# Design review: a nanobody against a sensor histidine kinase

The target is a PAS domain-containing sensor histidine kinase from Methylococcaceae, possibly represented here by a single domain.

Target sequence: MKMESQEGIWVTDTDWVIFKVNQAFTHITGFSTAEALGQTPNLLRSERHDQGFYAALWHNVNTTGAWQGEIWNRRKNGEDYPAWTSITAVYGDDGAVIYYVGMQSDISQQKTAAAPIEQGLS

Starting nanobody: QVQLVETGGGSVQAGDSLTLSCAASERIDSLNVTGWYRQVPGKEREPVAALINRSGSTNYADSVEGRFTISRDNAKNTMYLRMSSLKPEDTAVYYCAALRIISPGEPSEYWGQGTQVTVSS

The predicted pose of the binder on its target:
């Protein structure tokens, strides 16, 4: 069940190098496993956010162990899409980070469907 | 600035083996990821193999899994792609590549000039 979730998952080492993704990640982003492994999550960066946004995000993950919010990502085909994203540090027995895990839900359809139905403009 | 130089390309017959080498201008154990890509004219460059320095993990494209092996020799500052059971479909220009990561927002990519591999049926 969990391996077949709608959420795209990436896992990185402490150098932020992606070493695992799930099938949902490849479907949402358009990047194959071979294309994503060995990259950083910056692979998904869009031009919708400035450098300060990403700097604050990573600072928050490094200091508090988590970040959650909407990120506009970019698929391999160049399409920008909004994703509800959760990034979490995983700690070992000595309290040091051993992995970072990112989970994203592609919310592009929810935004499109909700906007025209509720108010005809939203 | 990292410079990468490939050698070992050439023409071989289907079923043969060939080993590509890539010499680096900096220590290869200081690079976060090293890997090989290939490109057929008119097509996008595609990943072939990657080696993640921290874990030692390797990743291969499905089309080469079980036939190709990525490795490195830190003492010789060289990385390798050993290609066995070669097929005409493996014909391409092969590039070695490396990634250095200072922070998640500042990865730097380095590429070699490429070496031609031609596999005749």

The site on the target includes strand residues D13, W16, V17 and F19, with T14 and D15 in the connecting loop. It continues across helical A34 and E35, the L37 to T40 loop, N42 and R45, and reaches a helical face bearing Q51, Y54, A55 and W58.

In the starting binder, CDR1 meets target D15, V17 and G38, CDR2 covers the D13 to F19 stretch and L37, and CDR3 reaches W16, T40 and W58. The framework touches target A34, E35 and K76. Numbering is sequential along each chain and follows no antibody scheme.

All structures and binding effects are computational predictions, not measurements. Each design is made from, and compared with, the best one so far, called the parent.

## 1. G105R

Binder G105, in CDR3, only grazes target N42 and R45. Replacing it with arginine is predicted to be very harmful. The variant cannot be placed reliably on the target, so it has no contacts to interpret. A positive charge near target R45 may be unfavorable.

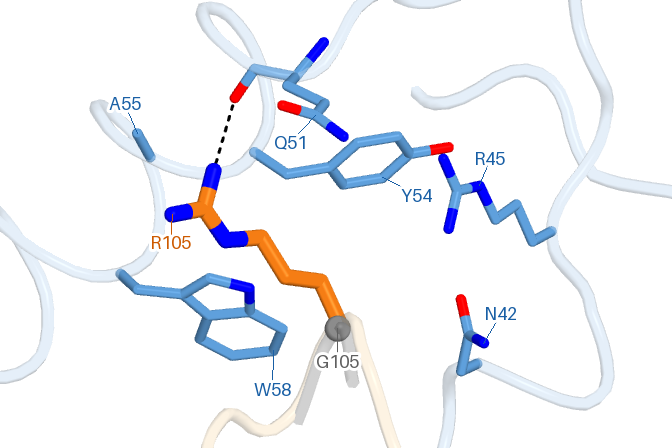
G105R, with the old residue in gray, the new side chain in orange and target N42, R45, Q51, Y54, A55 and W58 in blue. Here and below, any dashes link polar atoms that lie close in one sampled model; the text follows the consensus of the predictions, so the two can differ.

## 2. I101V

Binder I101, in CDR3, rests against target T40. Valine is predicted to be helpful, and this design becomes the parent. V101 keeps the T40 contact, while binder N32 gains packing against target D15 and binder E44 loses its salt bridge to target K76. Trimming one carbon while keeping a branched, nonpolar side chain may let the neighboring loops settle more comfortably.

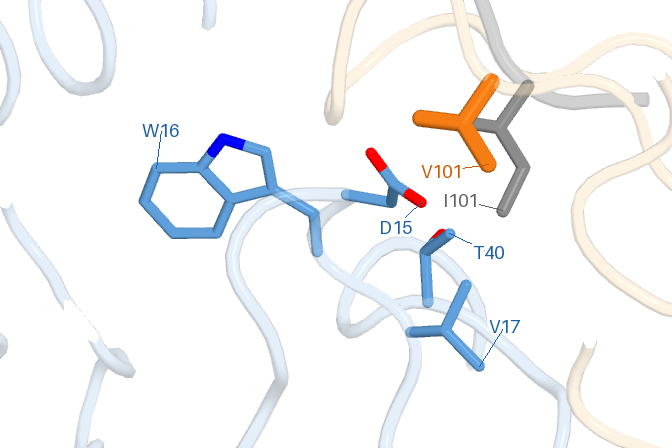
I101V beside target D15, W16, V17 and T40.

## 3. G105W

In this parent, binder G105 hydrogen bonds through its backbone to target R45. The replacement is predicted to be helpful and is carried forward with I101V.

W105 retains the backbone bond and lies against target Y54, A55 and W58, while binder L99 gains contact with target Q39. The indole probably covers an aromatic, nonpolar helix face that glycine leaves open. Since so large a residue fits, arginine's result more likely reflects its chemistry than its size.

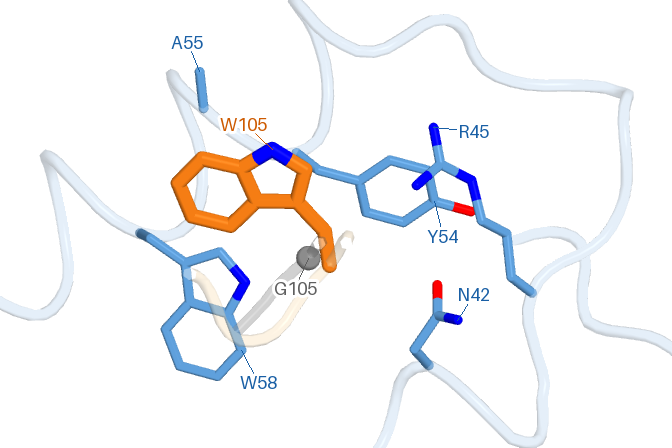
G105W with target N42, R45, Y54, A55 and W58.

## 4. S108T

Binder S108, in CDR3, has no lasting contact with the target. Threonine is predicted to be harmless but brings no gain, so the parent stays. T108 also remains clear of the target, which probably explains why an extra methyl group matters little.

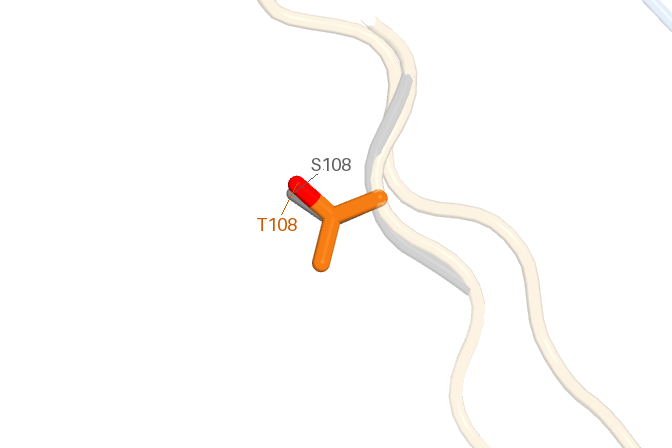
S108T, with no target residue near enough to be drawn.

## 5. P107R

Binder P107, in CDR3, sits against target T40 and N42. Arginine here is predicted to be harmful. R107 still touches N42 and hydrogen bonds to target Q39, and binder P104 gains a backbone-to-backbone bond with N42, but binder L99 loses its packing against Q39. The new polar bonds may not repay the lost packing and the loss of proline's rigidity.

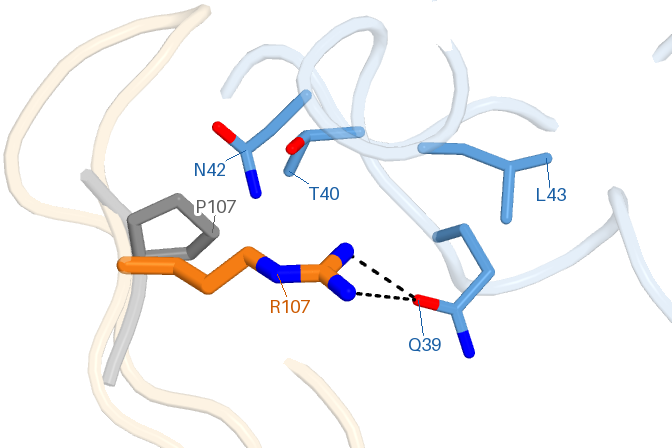
P107R among target Q39, T40, N42 and L43.

## 6. R54Y/V101M/P107Y

Binder R54, in CDR2, lies against target D13 and D15, hydrogen bonds to T14 and forms a salt bridge with D15. Binder V101 touches target T40, and binder P107 touches T40 and N42. Together the replacements are predicted to be very harmful, and no dependable binding pose emerges. Losing the salt bridge while crowding the surface around T40 is a plausible cause, but the effects cannot be separated.

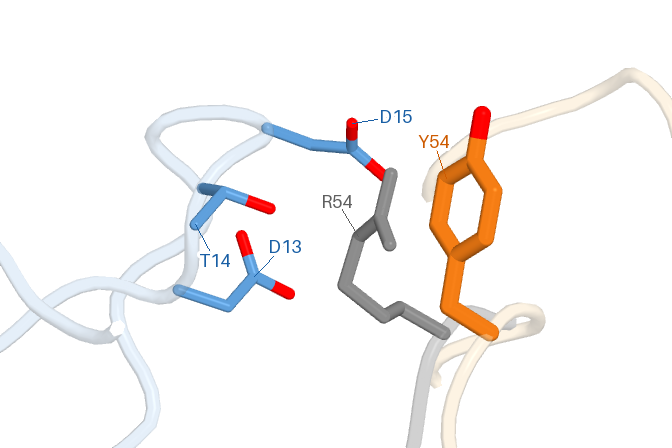
R54Y near target D13, T14 and D15, with the variant laid onto the parent's pose.

## 7. E106D

Binder E106, in CDR3, touches target Q51 and hydrogen bonds to it. Shortening it to aspartate is predicted to be harmless, with no advantage, and the parent is retained. D106 gives up Q51 and only brushes target N42 and R45. The Q51 bond therefore seems to contribute little, as is common when water can supply an equivalent partner.

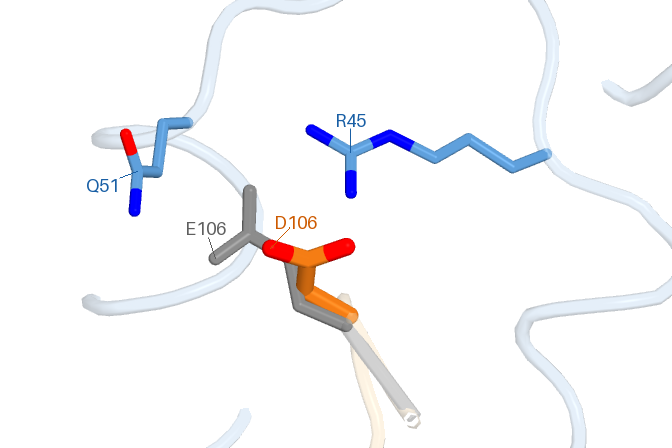
E106D with target R45 and Q51.

## 8. V33K

Binder V33, in CDR1, nestles against target V17 and G38. The change to lysine is predicted to be very harmful and leaves the binder without a reliable placement. This patch probably suits a compact side chain and offers neither room nor a charge partner for lysine.

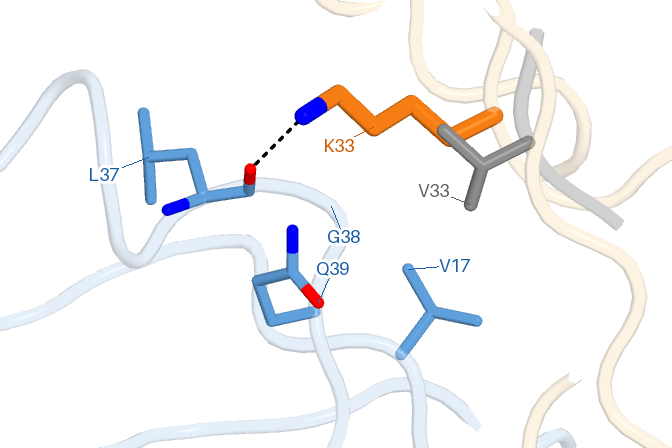
V33K beside target V17, L37, G38 and Q39.

## 9. N59Q

Binder N59, in CDR2, leans on target L37. Glutamine, the same amide on a longer chain, is predicted to be very harmful. Q59 still touches L37, so the contacts do not explain the size of the penalty. A chemically conservative replacement is not necessarily a safe one.

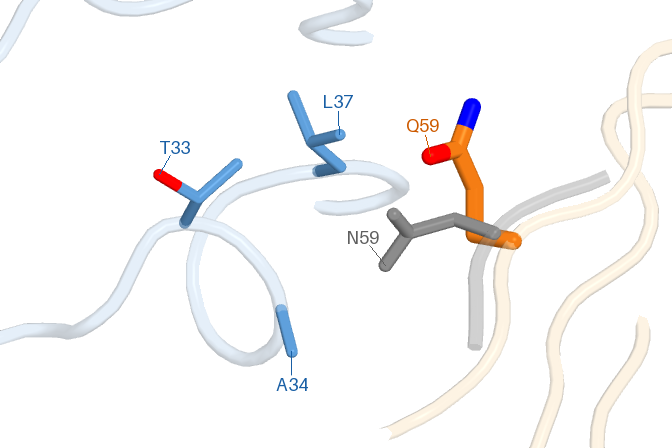
N59Q near target T33, A34 and L37.

## 10. R54A

Binder R54 engages target D13, T14 and D15 through packing, a hydrogen bond and a salt bridge. Cutting it back to alanine is predicted to be harmful. A54 scarcely reaches D13 and D15, and both polar interactions disappear. This isolated replacement suggests that arginine's reach and positive charge suit the acidic turn.

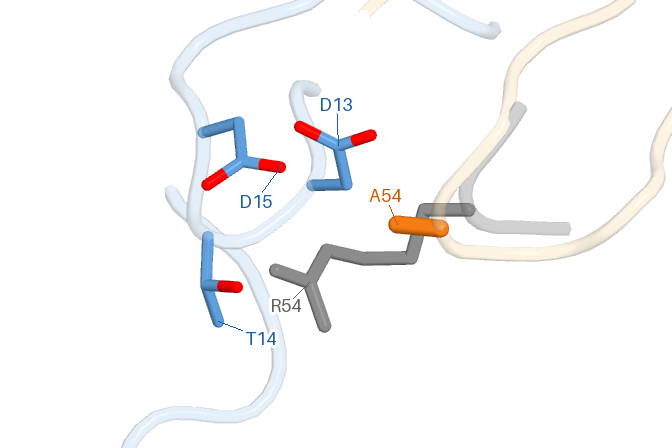
R54A with target D13, T14 and D15.

## 11. R54N/N59E/V101T

In the parent, binder R54 holds the target's D13 to D15 turn, while binder N59 and V101 touch target L37 and T40, respectively. This combination is predicted to be very harmful.

N54 keeps the D13 contact and the T14 hydrogen bond but loses the salt bridge. E59 stays on L37, and T101 stays on T40 while bonding to the backbone of target D15. Removing a positive charge and adding a negative one may be costly at a site with several acidic residues, though no single replacement can be blamed.

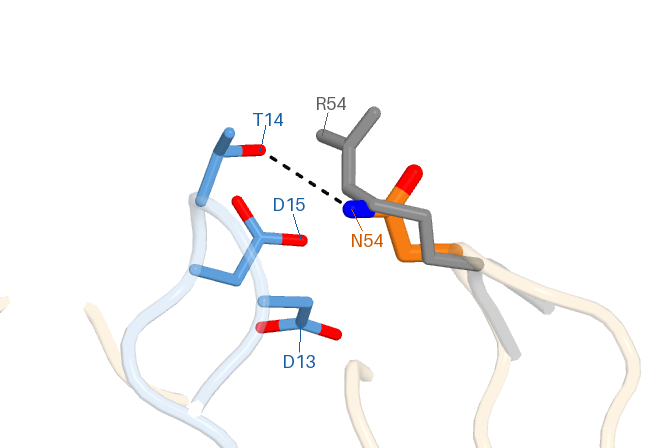
R54N beside target D13, T14 and D15.

## 12. V33S/N59Y/V101G

Binder V33 contacts target V17 and G38, binder N59 contacts target L37, and binder V101 contacts target T40. Replacing all three is predicted to be very harmful.

S33 keeps its neighbors and hydrogen bonds to the G38 backbone. Y59 lies against target F19 and L37 and bonds to the F19 backbone, while G101 loses steady contact. Binder N32 now bonds to the backbone of target D15 in place of its earlier bond, and binder P104 gains a backbone bond with target N42. Lost packing at T40 and a more flexible CDR3 may outweigh the added hydrogen bonds, but the cause is not isolated.

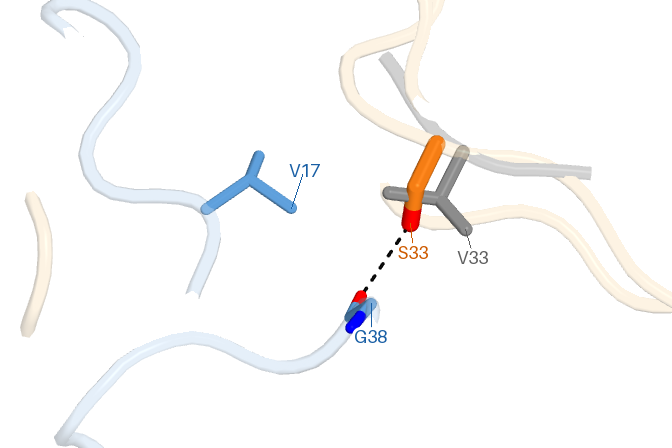
V33S with target V17 and G38.

## 13. S57I/E106D/E109Q

Binder S57, in CDR2, makes no persistent contact. In CDR3, E106 bonds to target Q51 and E109 just skims target Q39. The set is predicted to be helpful, and all three replacements enter the parent.

I57 now rests on target F19, whereas D106 only brushes target N42 and Q109 remains marginal at Q39. The new nonpolar contact is the likeliest explanation, especially as E106D alone is neutral in design 7. However, S57I is not tested alone, and removing the charge of E109 could also contribute.

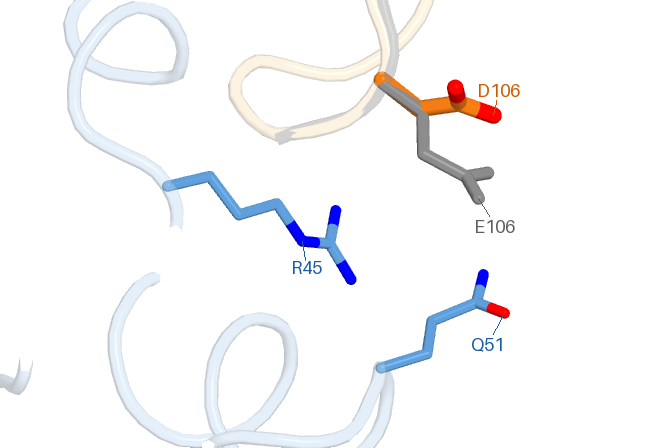
E106D near target R45 and Q51.

## 14. R54Q/V101R/P107H

Binder R54 pairs with target D15 and touches D13 and T14. Binder V101 and P107 share target T40, with P107 also on N42. These replacements are predicted to be very harmful.

Q54 touches D13 and hydrogen bonds to T14 and D15, without a salt bridge. R101 leaves T40 for D15, and H107 bonds to T40 while touching N42. Binder W105 shifts away from target A55 and W58 toward P41, N42 and L57. The penalty may come from both the lost charge pair and a reseated CDR3.

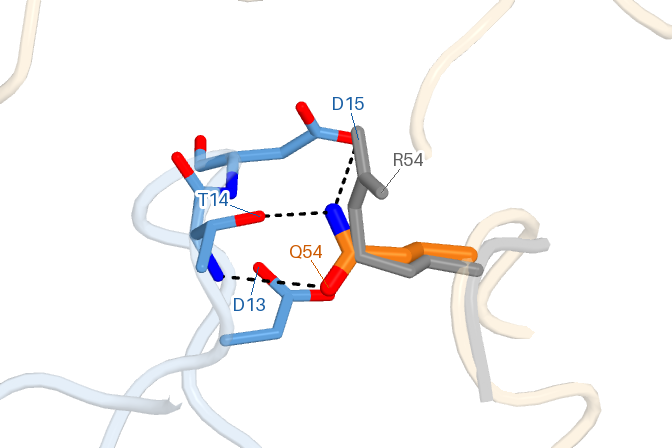
R54Q with target D13, T14 and D15.

## 15. V33Y/N59V/P107I

Binder V33 sits on target V17 and G38, binder N59 on target L37, and binder P107 on target T40 and N42. The combined change is predicted to be very harmful, and it yields no trustworthy model of the complex. Tyrosine may be too large for position 33, consistent with the lysine result, but either other replacement could also be responsible.

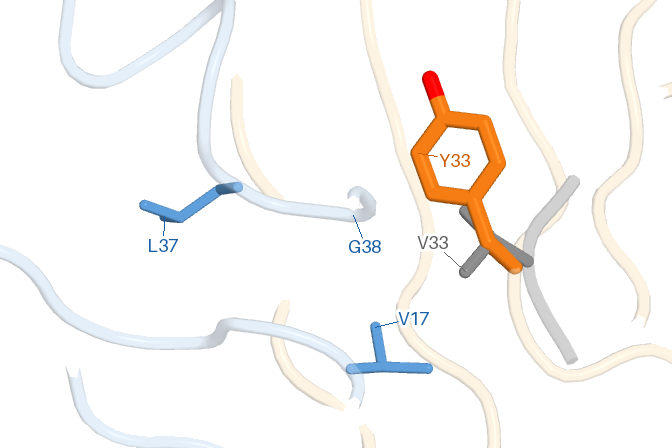
V33Y among target V17, L37 and G38.

## 16. N59F/P104S/P107L

Binder P104, in CDR3, lies against target W16 and W58 and bonds through its backbone to T40. Binder N59 touches target L37, and binder P107 touches target T40 and N42. Changing the three together is predicted to be very harmful.

F59 reaches target F19 as well as L37. S104 still meets both tryptophans but lacks the T40 bond, and L107 keeps only T40. Binder I52 also loses target G38, and binder V101 loses T40. Removing both prolines may loosen the CDR3 shape that fits this surface, although N59F could share the blame.

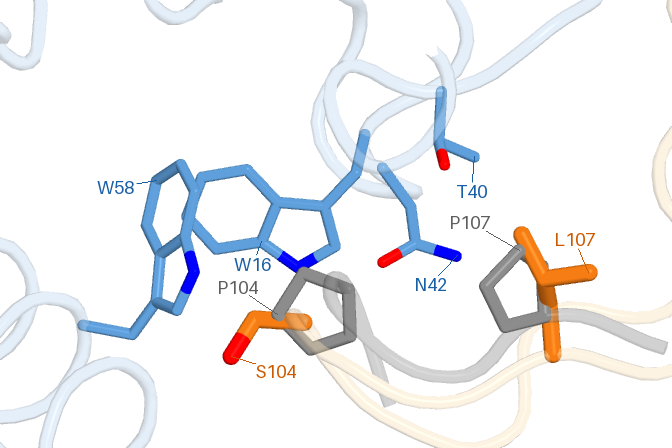
P104S and P107L with target W16, T40, N42 and W58.

## 17. N59K

Binder N59 rests against target L37. Lysine in its place is predicted to be harmful, so the parent stands. K59 preserves the L37 contact, and as with glutamine, the contacts do not reveal why asparagine is preferred.

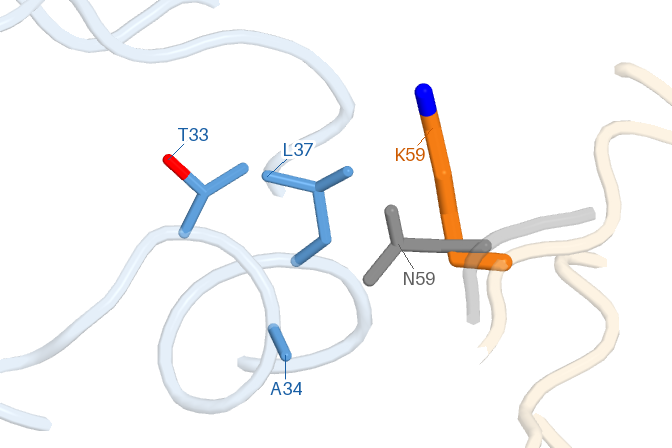
N59K beside target T33, A34 and L37.

## The resulting nanobody

The best design is design 13, which carries S57I/I101V/G105W/E106D/E109Q relative to the start. It is predicted to be far better than the starting nanobody, and its interface is modelled with confidence.

Final sequence: QVQLVETGGGSVQAGDSLTLSCAASERIDSLNVTGWYRQVPGKEREPVAALINRSGITNYADSVEGRFTISRDNAKNTMYLRMSSLKPEDTAVYYCAALRVISPWDPSQYWGQGTQVTVSS

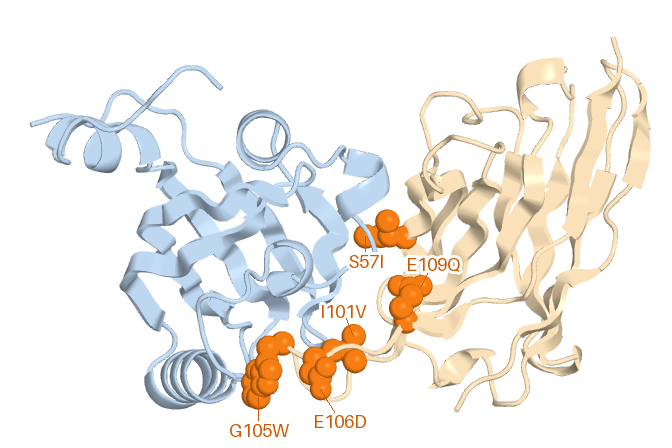
The whole final complex, with the target in pale blue, the binder in pale orange and side chains that differ from the start as orange spheres.

## What this target wants from a binder

In the binder's CDR3, the predictions favor tryptophan at 105 against target Y54, A55 and W58, and a small, branched valine at 101 against target T40. Each is supported by a single replacement. They also favor keeping proline at 107, on target T40 and N42, and probably at 104, on target W16 and W58, although 104 is changed only in combination.

In the other loops, the predictions favor a compact valine at 33 for target V17 and G38, arginine at 54 for the acidic D13 to D15 turn, and asparagine at 59 beside target L37. Isoleucine at 57, against target F19, looks useful but is not isolated. Binder positions 106 and 108 tolerate conservative changes, and 109 appears to as well. Binder N32, Y37, E44, P47, I52 and L99 also contact the target in the final model, but their preferences are untested.

The predictions argue against lysine at 33, arginine at 105 or 107, removing the arginine at 54, and replacing N59, where every design with a change fares worse than its parent. Overall, they favor adding nonpolar contact on the target's aromatic surfaces over trading existing packing or the D15 salt bridge for extra hydrogen bonds.